Side-chain changes in a minibinder against a Barnesiella DNA alkylation repair enzyme

The target is a DNA alkylation repair enzyme from Barnesiella: MNGIVSQNMRNLGANYKINFGLTLPLLKKIAEEIPADAQLANALWNDTAVRESMMLAPMLYPADEFNEDEAEKWVTNMPNIEIADICCKSLFRRLRFAPRKALSWSLSDKMIRQYTGLQLATAWLIDHHEINDISIFEQIADIALKKVADPNVNLAFPAVNYLKQAMHHDKLSVYILSNSKNSFENNELYSNLFDELNQEKELFKEFSRYDSN

The starting design is a minibinder of 74 residues: MMSLKELYLKKFEEKLEKEKDEVDDETYEEMVDKFEELVEYINENYDDDDDDDDEELDKIMKVYFKLFLAAFVN

Co-folded model of the target and the binder:
């Protein structure tokens, strides 16, 4: 097998040689019993034939030791959307440079990298109430608006997911709803999206008043 | 004297033998298949002779043992 074919098989990751069939909740419990360790996490990440090894890796890498070069290595070798989601939720969203990477990855023409960038942006907004550099998230919103009608569901879904989460942030929601109004009004597919985003914003406002009170 | 790898592989075998009478035949065959796959993977990807990897090997083998145990209880 030549190096290009071998690399493509590893990058796709869909055909794990070893799959223990463990659930994510059980795997998280196992991770709690294991001391966080960057060397171990990298070894587990490099065991690309083992599903649960790759799921554990982002759970065991100390966030304060995970630098930008490592993040680029991991996203370059991202095997599939399952692992991308786990990386975003368990590790990437805790990184100080995460917003910049969410933007740069969302600009990629490689599906798995763009997927990871959009999901990272969403995971970051869930975990953070304050946005220091809103321009980054406004640019990601512009990318997401172009992708909501993408025929690849692995780009359309995370794009919609991001826009809905962005409705939970006042300044970002105003940017999306006001600055994209012409796109919404000139396209029937986007008209439905506009209604969904407004509903998401109103639902979040009601939920927040209830929880706060 | 057993290498660290051989010690862990023996632990896997002992657990598998202990479970033989505790699960139905179909489940046991699945456990044997996963064990054989794991042994083949470990032998292909981890070398007993690499002194620099002994500490790393111990940590990774402990993880794989935890995964193996969880698969049988699961």
């Amino acid at each position: 097998m030549n190096g290009i074919v071998s690399q493509n098989m590893r990058n796709l990751g869909a055909n794990y040689k070893i799959n223990f069939g463990l659930t994510l909740p059980l795997l998280k419990k196992i991770a709690e019993e294991i001391p966080a360790d960057a060397q171990l996490a990298n070894a587990l990440w490099n065991d690309t034939a083992v599903r649960e090894s790759m799921m554990l890796a982002p759970m065991l890498y100390p966030a304060d030791e995970f630098n930008e070069d490592e993040a680029e290595k991991w996203v370059t070798n991202m095997p599939n959307i399952e692992i991308a989601d786990i990386c975003c939720k368990s590790l990437f969203r805790r990184l100080r440079f995460a917003p910049r990477k969410a933007l740069s990855w969302s600009l990629s023409d490689k599906m798995i990298r763009q997927y990871t960038g959009l999901q990272l942006a969403t995971a970051w907004l869930i975990d953070h109430h304050e946005i220091n550099d809103i321009s980054i998230f406004e640019q990601i919103a512009d990318i997401a608006l172009k992708k909501v009608a993408d025929p690849n569901v692995n780009l359309a879904f995370p794009a919609v997911n991001y826009l809905k989460q962005a409705m939970h942030h006042d300044k970002l929601s105003v940017y999306i709803l006001s600055n994209s109004k012409n796109s919404f009004e000139n396209n029937e597919l986007y008209s439905n999206l506009f209604d969904e985003l407004n509903q998401e914003k109103e639902l979040f406002k009601e939920f927040s008043r209830y929880d706060s009170n | 004297m057993m290498s660290l790898k051989e010690l862990y592989l023996k632990k896997f075998e002992e657990k598998l033998e202990k479970e033989k009478d505790e699960v139905d035949d179909e489940t046991y065959e699945e456990m044997v298949d996963k064990f054989e796959e794991l042994v083949e993977y470990i032998n292909e990807n981890y070398d007993d002779d690499d002194d620099d990897d002994d500490e790393e090997l111990d940590k990774i083998m402990k993880v794989y043992f935890k995964l193996f145990l969880a698969a049988f209880v699961n």

All structures and effects on binding described here are predicted by computation, and none has been measured.

The first trial changes Y to E at position 64, in the binder's third helix, and the design ranks worse than the start. The tyrosine hydrogen-bonds to target D47 and rests against target V50. Glutamate gives up both, finding a hydrogen bond to target S53 but bringing its negative charge close to D47. Binder Y46 also loses its bond to that aspartate. The new bond seems poor compensation for the tyrosine, and the starting design remains the running best.

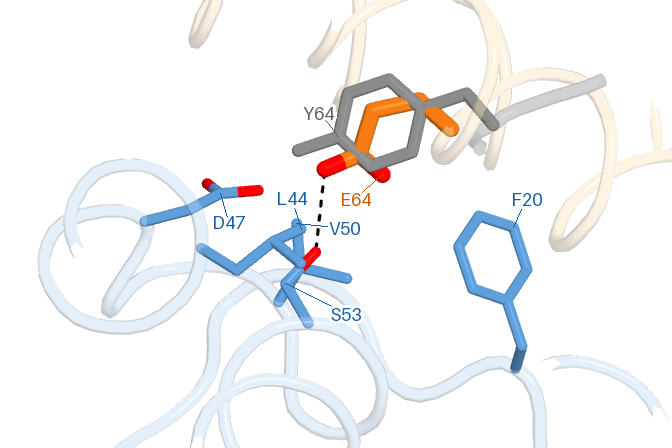
Y to E at binder position 64, with the old side chain in gray, the new one in orange and target residues, including D47, V50 and S53, in blue. Here and below, any dashes link polar atoms that lie close in one sampled model; the text follows the consensus of the predictions, so the two can differ.

In the second trial, Y to K at position 41 in the binder's second helix is predicted to be tolerated, with the ranking about level. The tyrosine lies against target I18, D47, A49 and V50 and hydrogen-bonds to D47. Lysine keeps touching D47 and V50 and forms a salt bridge with the aspartate, while the bond from binder Y46 to D47 disappears. The charge pair may offset the lost contacts. The change is not kept.

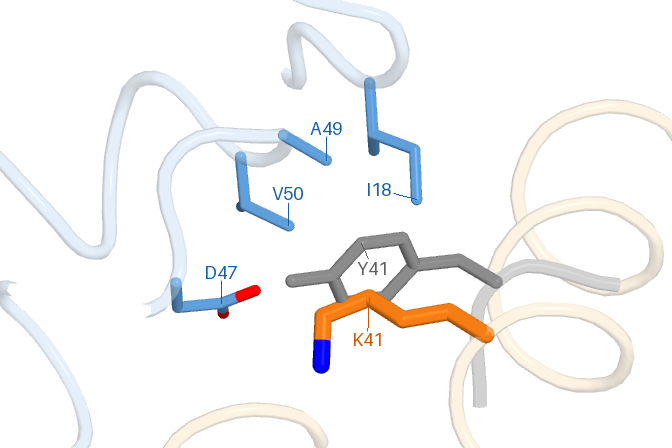
Y to K at binder position 41, beside target I18, D47, A49 and V50.

The third trial, Y to D at binder position 64, ranks far worse. Like glutamate, aspartate trades the tyrosine's contacts for a hydrogen bond to target S53 and puts a carboxylate near target D47. Here the disturbance spreads further: binder L38 leaves target F20, binder Y41 leaves target V50, and binder Y46 loses its bond to D47. A shorter side chain is probably an even poorer filler of the space the ring occupies. The tyrosine stays.

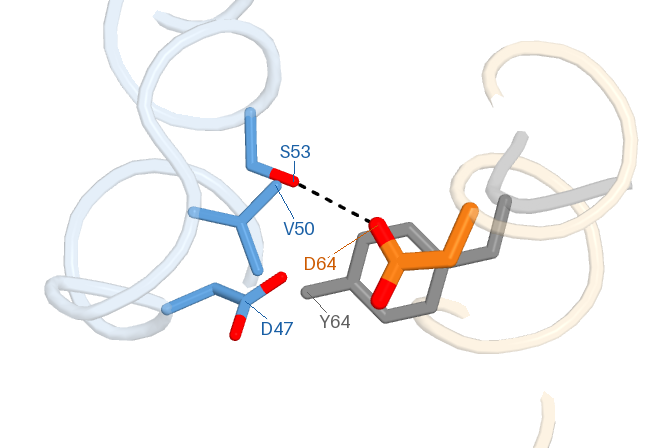
Y to D at binder position 64, with target D47, V50 and S53.

Changing I to A at position 60, in the binder's third helix, is predicted to destabilize the complex severely in the fourth trial. Isoleucine fits against A43 and L44 on a target helix, whereas alanine only grazes target L40. Binder L38 also loses contact with target F20. A methyl group appears too small to cover this hydrophobic patch, and the change is dropped.

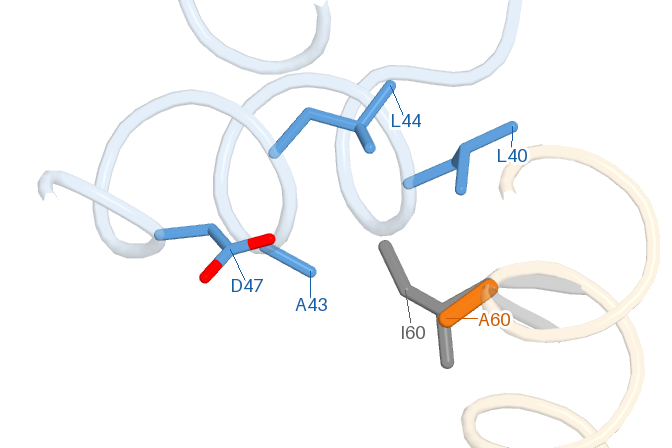
I to A at binder position 60, facing target L40, A43, L44 and D47.

The fifth trial changes K to I at position 66 in the same binder helix and leaves the ranking essentially unchanged. Lysine lays its aliphatic stem along target I30 and I34 and pairs its charge with target E33. Isoleucine retains only the contact with I30. That suggests the salt bridge adds little overall, as is common for charge pairs that compete with water. The starting design is still the running best.

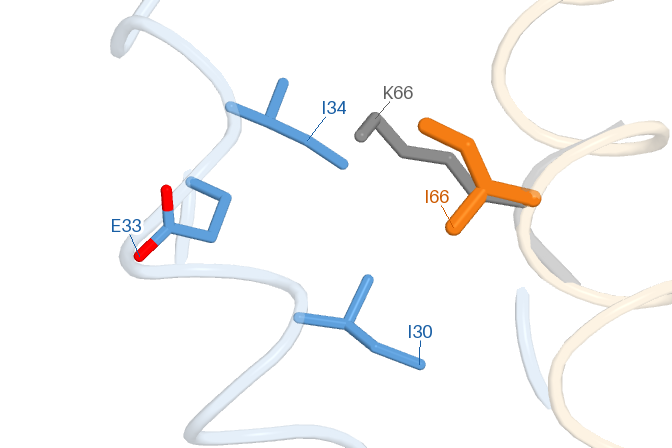
K to I at binder position 66, alongside target I30, E33 and I34.

In the sixth trial, L to F at position 67 in the binder's third helix is predicted to stabilize the complex. Leucine touches target F20, E52 and L56. Phenylalanine keeps these and also reaches target L22, L27 and S53. Nearby, binder V63 gains contact with target L56, and binder A70 with target L26. The likely explanation is that this largely hydrophobic pocket has more room than leucine fills, and the broad ring fits it more completely. The design with F67 becomes the running best.

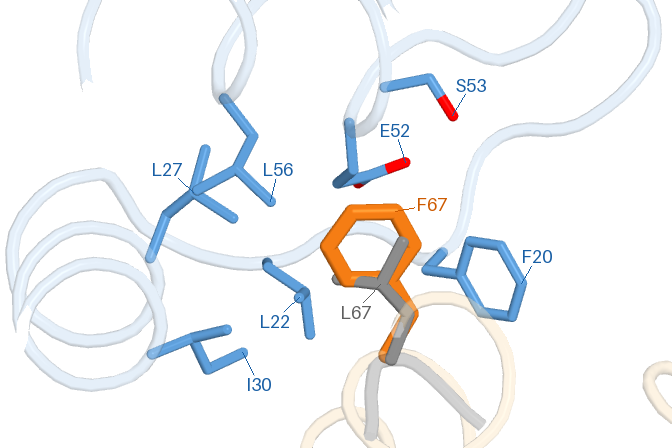
L to F at binder position 67, among target F20, L22, L27, E52, S53 and L56.

The seventh trial, A to G at position 71 near the end of the binder's third helix, ranks about the same as the new running best. The alanine methyl touches target F20, while glycine merely brushes target L22, and binder E56 loses a contact with target A43. The methyl seems to contribute little, and even glycine's usual cost in a helix does not show in the ranking. Alanine is retained.

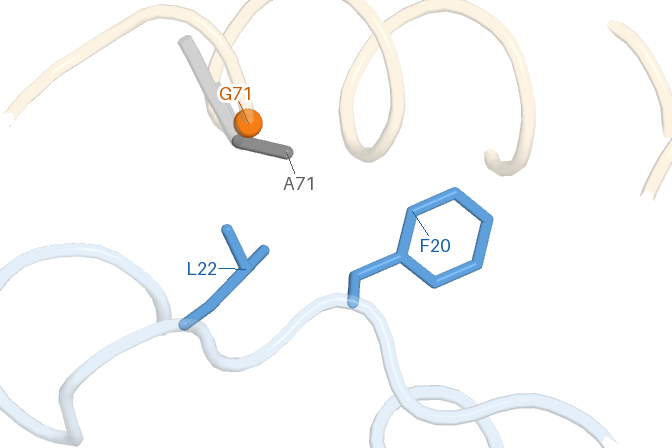
A to G at binder position 71, near target F20 and L22.

Next door, A to F at binder position 70 is predicted to be neutral in the eighth trial. Alanine sits against target L22 and L26. The phenylalanine meets target I30 instead, and binder F67 picks up I30 as well. The larger side chain thus exchanges one hydrophobic contact surface for another, which may be why the added bulk brings no gain. The running best is unchanged.

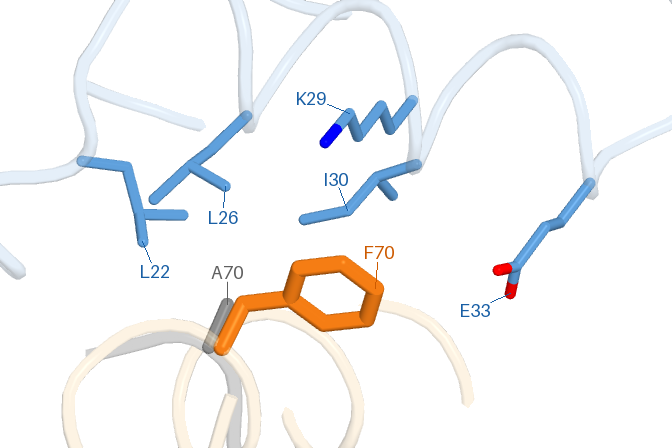
A to F at binder position 70, with target L22, L26, K29, I30 and E33.

The ninth trial changes Y to H at binder position 41, and this is predicted to be advantageous. Histidine preserves the tyrosine's hydrogen bond to target D47 and its contacts with target I18 and V50, though it no longer presses against D47 or A49. One helical turn away, binder E37 gains contact with I18. Perhaps the compact ring lets the second helix settle better against the target's loops, but the contacts alone do not clearly explain the gain. H41 is carried forward with F67 in the running best.

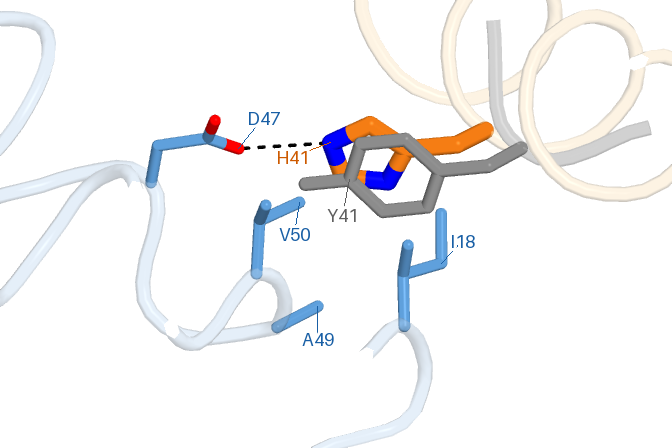
Y to H at binder position 41, beside target I18, D47, A49 and V50.

With Y to N at binder position 64, the tenth trial ranks far worse. In the running best, the tyrosine's contact is its hydrogen bond to target D47. Asparagine bonds to target S53 instead, and new contacts from binder V63 to target L44 and from binder F67 to target V50 do not rescue it. Because asparagine is neutral, charge repulsion cannot be the whole story at this position. Glutamate, aspartate and asparagine all lose the aromatic ring and the bond to D47, so those are the more probable common cause. Y64 stays.

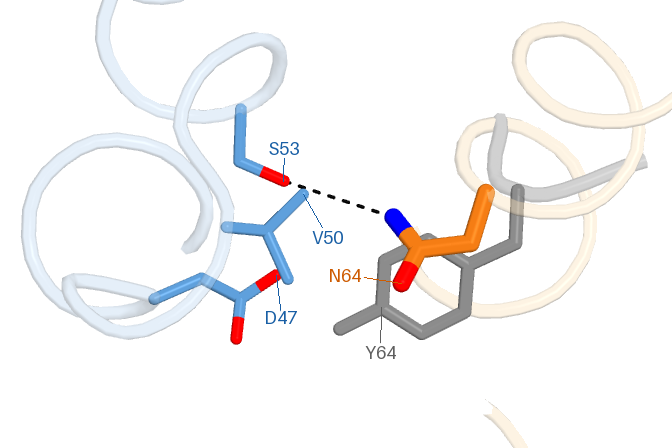
Y to N at binder position 64, with target D47, V50 and S53.

The eleventh trial, K to L at binder position 66, is predicted to be tolerated without any gain. Leucine maintains the lysine's contacts with target I30 and I34 but cannot pair with target E33. Elsewhere, the salt bridge from binder E40 to target K17 is lost. As with isoleucine, a hydrophobic side chain seems able to stand in for lysine here. The running best keeps K66.

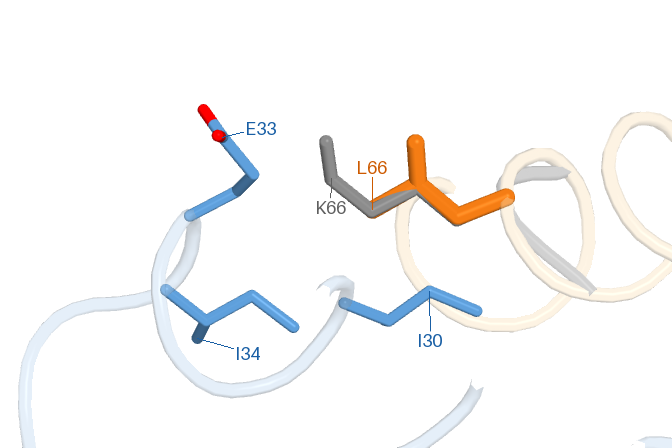
K to L at binder position 66, alongside target I30, E33 and I34.

In the twelfth trial, E to L at position 37 in the binder's second helix hardly moves the ranking. Both side chains lean on target I18, and a hydrogen bond appears between binder N74 and the backbone of target G21. Leucine might look the more natural partner for an isoleucine, but the methylene groups of glutamate may already supply what this contact needs. The change is not adopted.

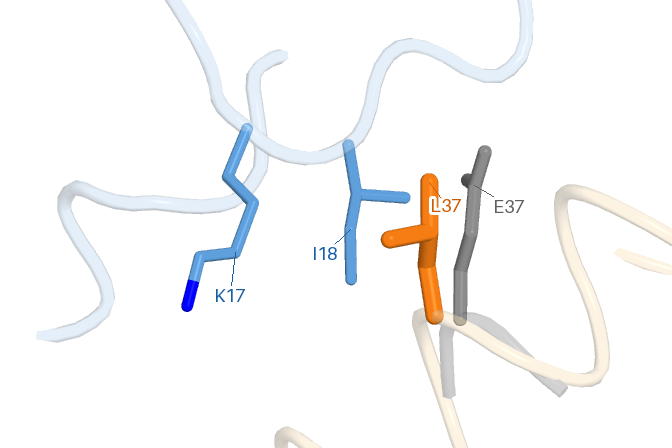
E to L at binder position 37, next to target K17 and I18.

The thirteenth trial changes F to L at position 68 in the binder's third helix and is predicted to be damaging. Either residue touches target F20, so the differences show up elsewhere. Binder H41 gains packing against target D47, and binder Y46 a hydrogen bond to it. Against that, binder E37 leaves target I18, binder E40 loses its salt bridge to target K17, and binder I60 leaves target L44. The aromatic ring may help seat the binder against F20 in a way leucine cannot. F68 is kept.

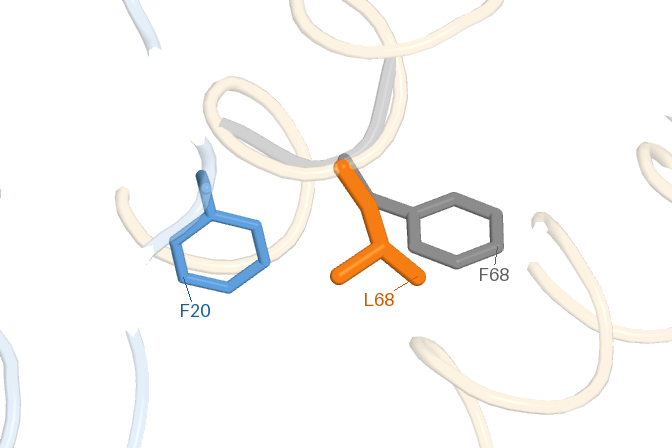
F to L at binder position 68, with target F20.

F to V at binder position 67 ranks worse in the fourteenth trial. Valine still touches target F20, L22 and E52, but falls short of L27, S53 and L56. The surroundings shift too: binder Y46, V63 and Y64 gain contacts with target D47, L44 and S53 respectively, while binder E56 loses target A43 and binder I60 loses target L44. Taken with the leucine result, this suggests that the pocket prefers a large ring to a smaller aliphatic group. The running best retains F67.

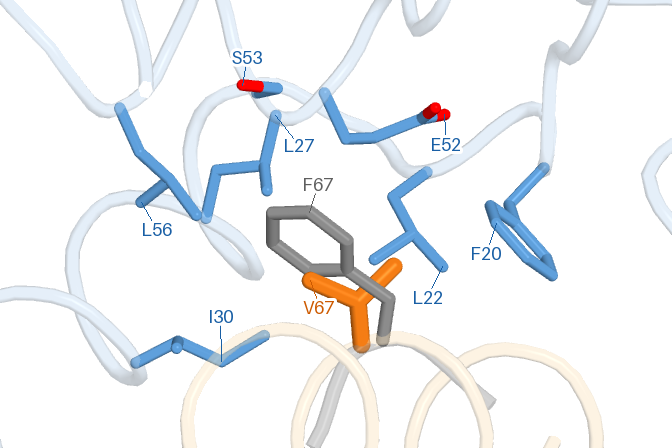
F to V at binder position 67, among target F20, L22, L27, E52, S53 and L56.

In the fifteenth trial, F to D at binder position 68 is predicted to destabilize the complex greatly. Aspartate loses the phenylalanine's contact with target F20 and only skims target L22. Binder F72 now meets F20, but binder L38 comes away from it, and binder F67 loses target L27 and S53. A short, charged side chain presumably suits this hydrophobic surface even less than leucine does. The change is rejected.

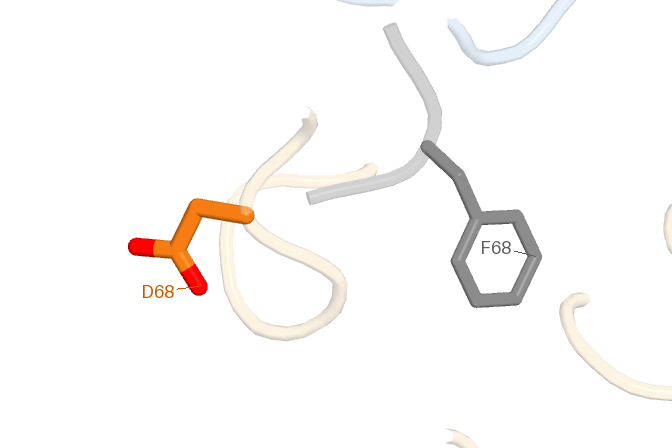
F to D at binder position 68, with the old binder laid onto the new pose and no target residue close enough to be drawn.

The best design overall carries L to F at position 67 and Y to H at position 41. It ranks far better than the start, and its interface is predicted with confidence. Its sequence is: MMSLKELYLKKFEEKLEKEKDEVDDETYEEMVDKFEELVEHINENYDDDDDDDDEELDKIMKVYFKFFLAAFVN

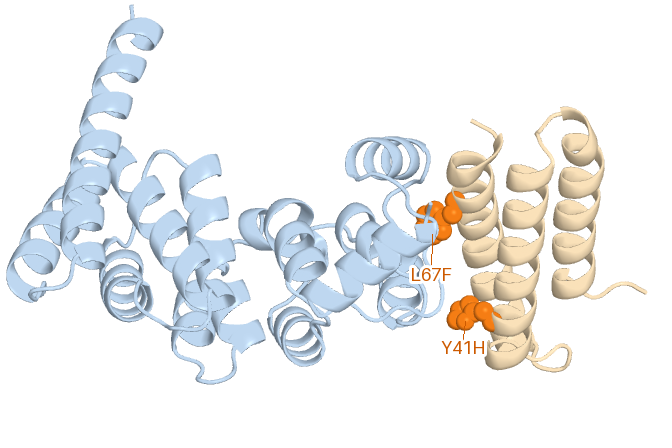
The whole final complex, with the target in pale blue, the binder in pale orange and the side chains that differ from the start as orange spheres.

Against this target, the predictions favor large hydrophobic side chains at particular places on the binder's third helix. Phenylalanine does best at position 67, in the pocket lined by target F20, L22, L27 and L56, and at position 68, against target F20. Position 60 is better served by isoleucine's bulk against target A43 and L44 than by alanine. Around target D47, the predictions favor hydrogen-bonding rings: tyrosine at binder position 64 and histidine at position 41, where lysine only matches the original tyrosine.

Binder positions 37, 66, 70 and 71 are more forgiving, and the changes tried there are predicted neither to help nor to hurt. What the predictions argue against is shrinking the side chains at binder positions 60, 67 and 68, placing an acid at position 68 opposite target F20, and replacing binder Y64 with a smaller polar residue, whether acidic or neutral.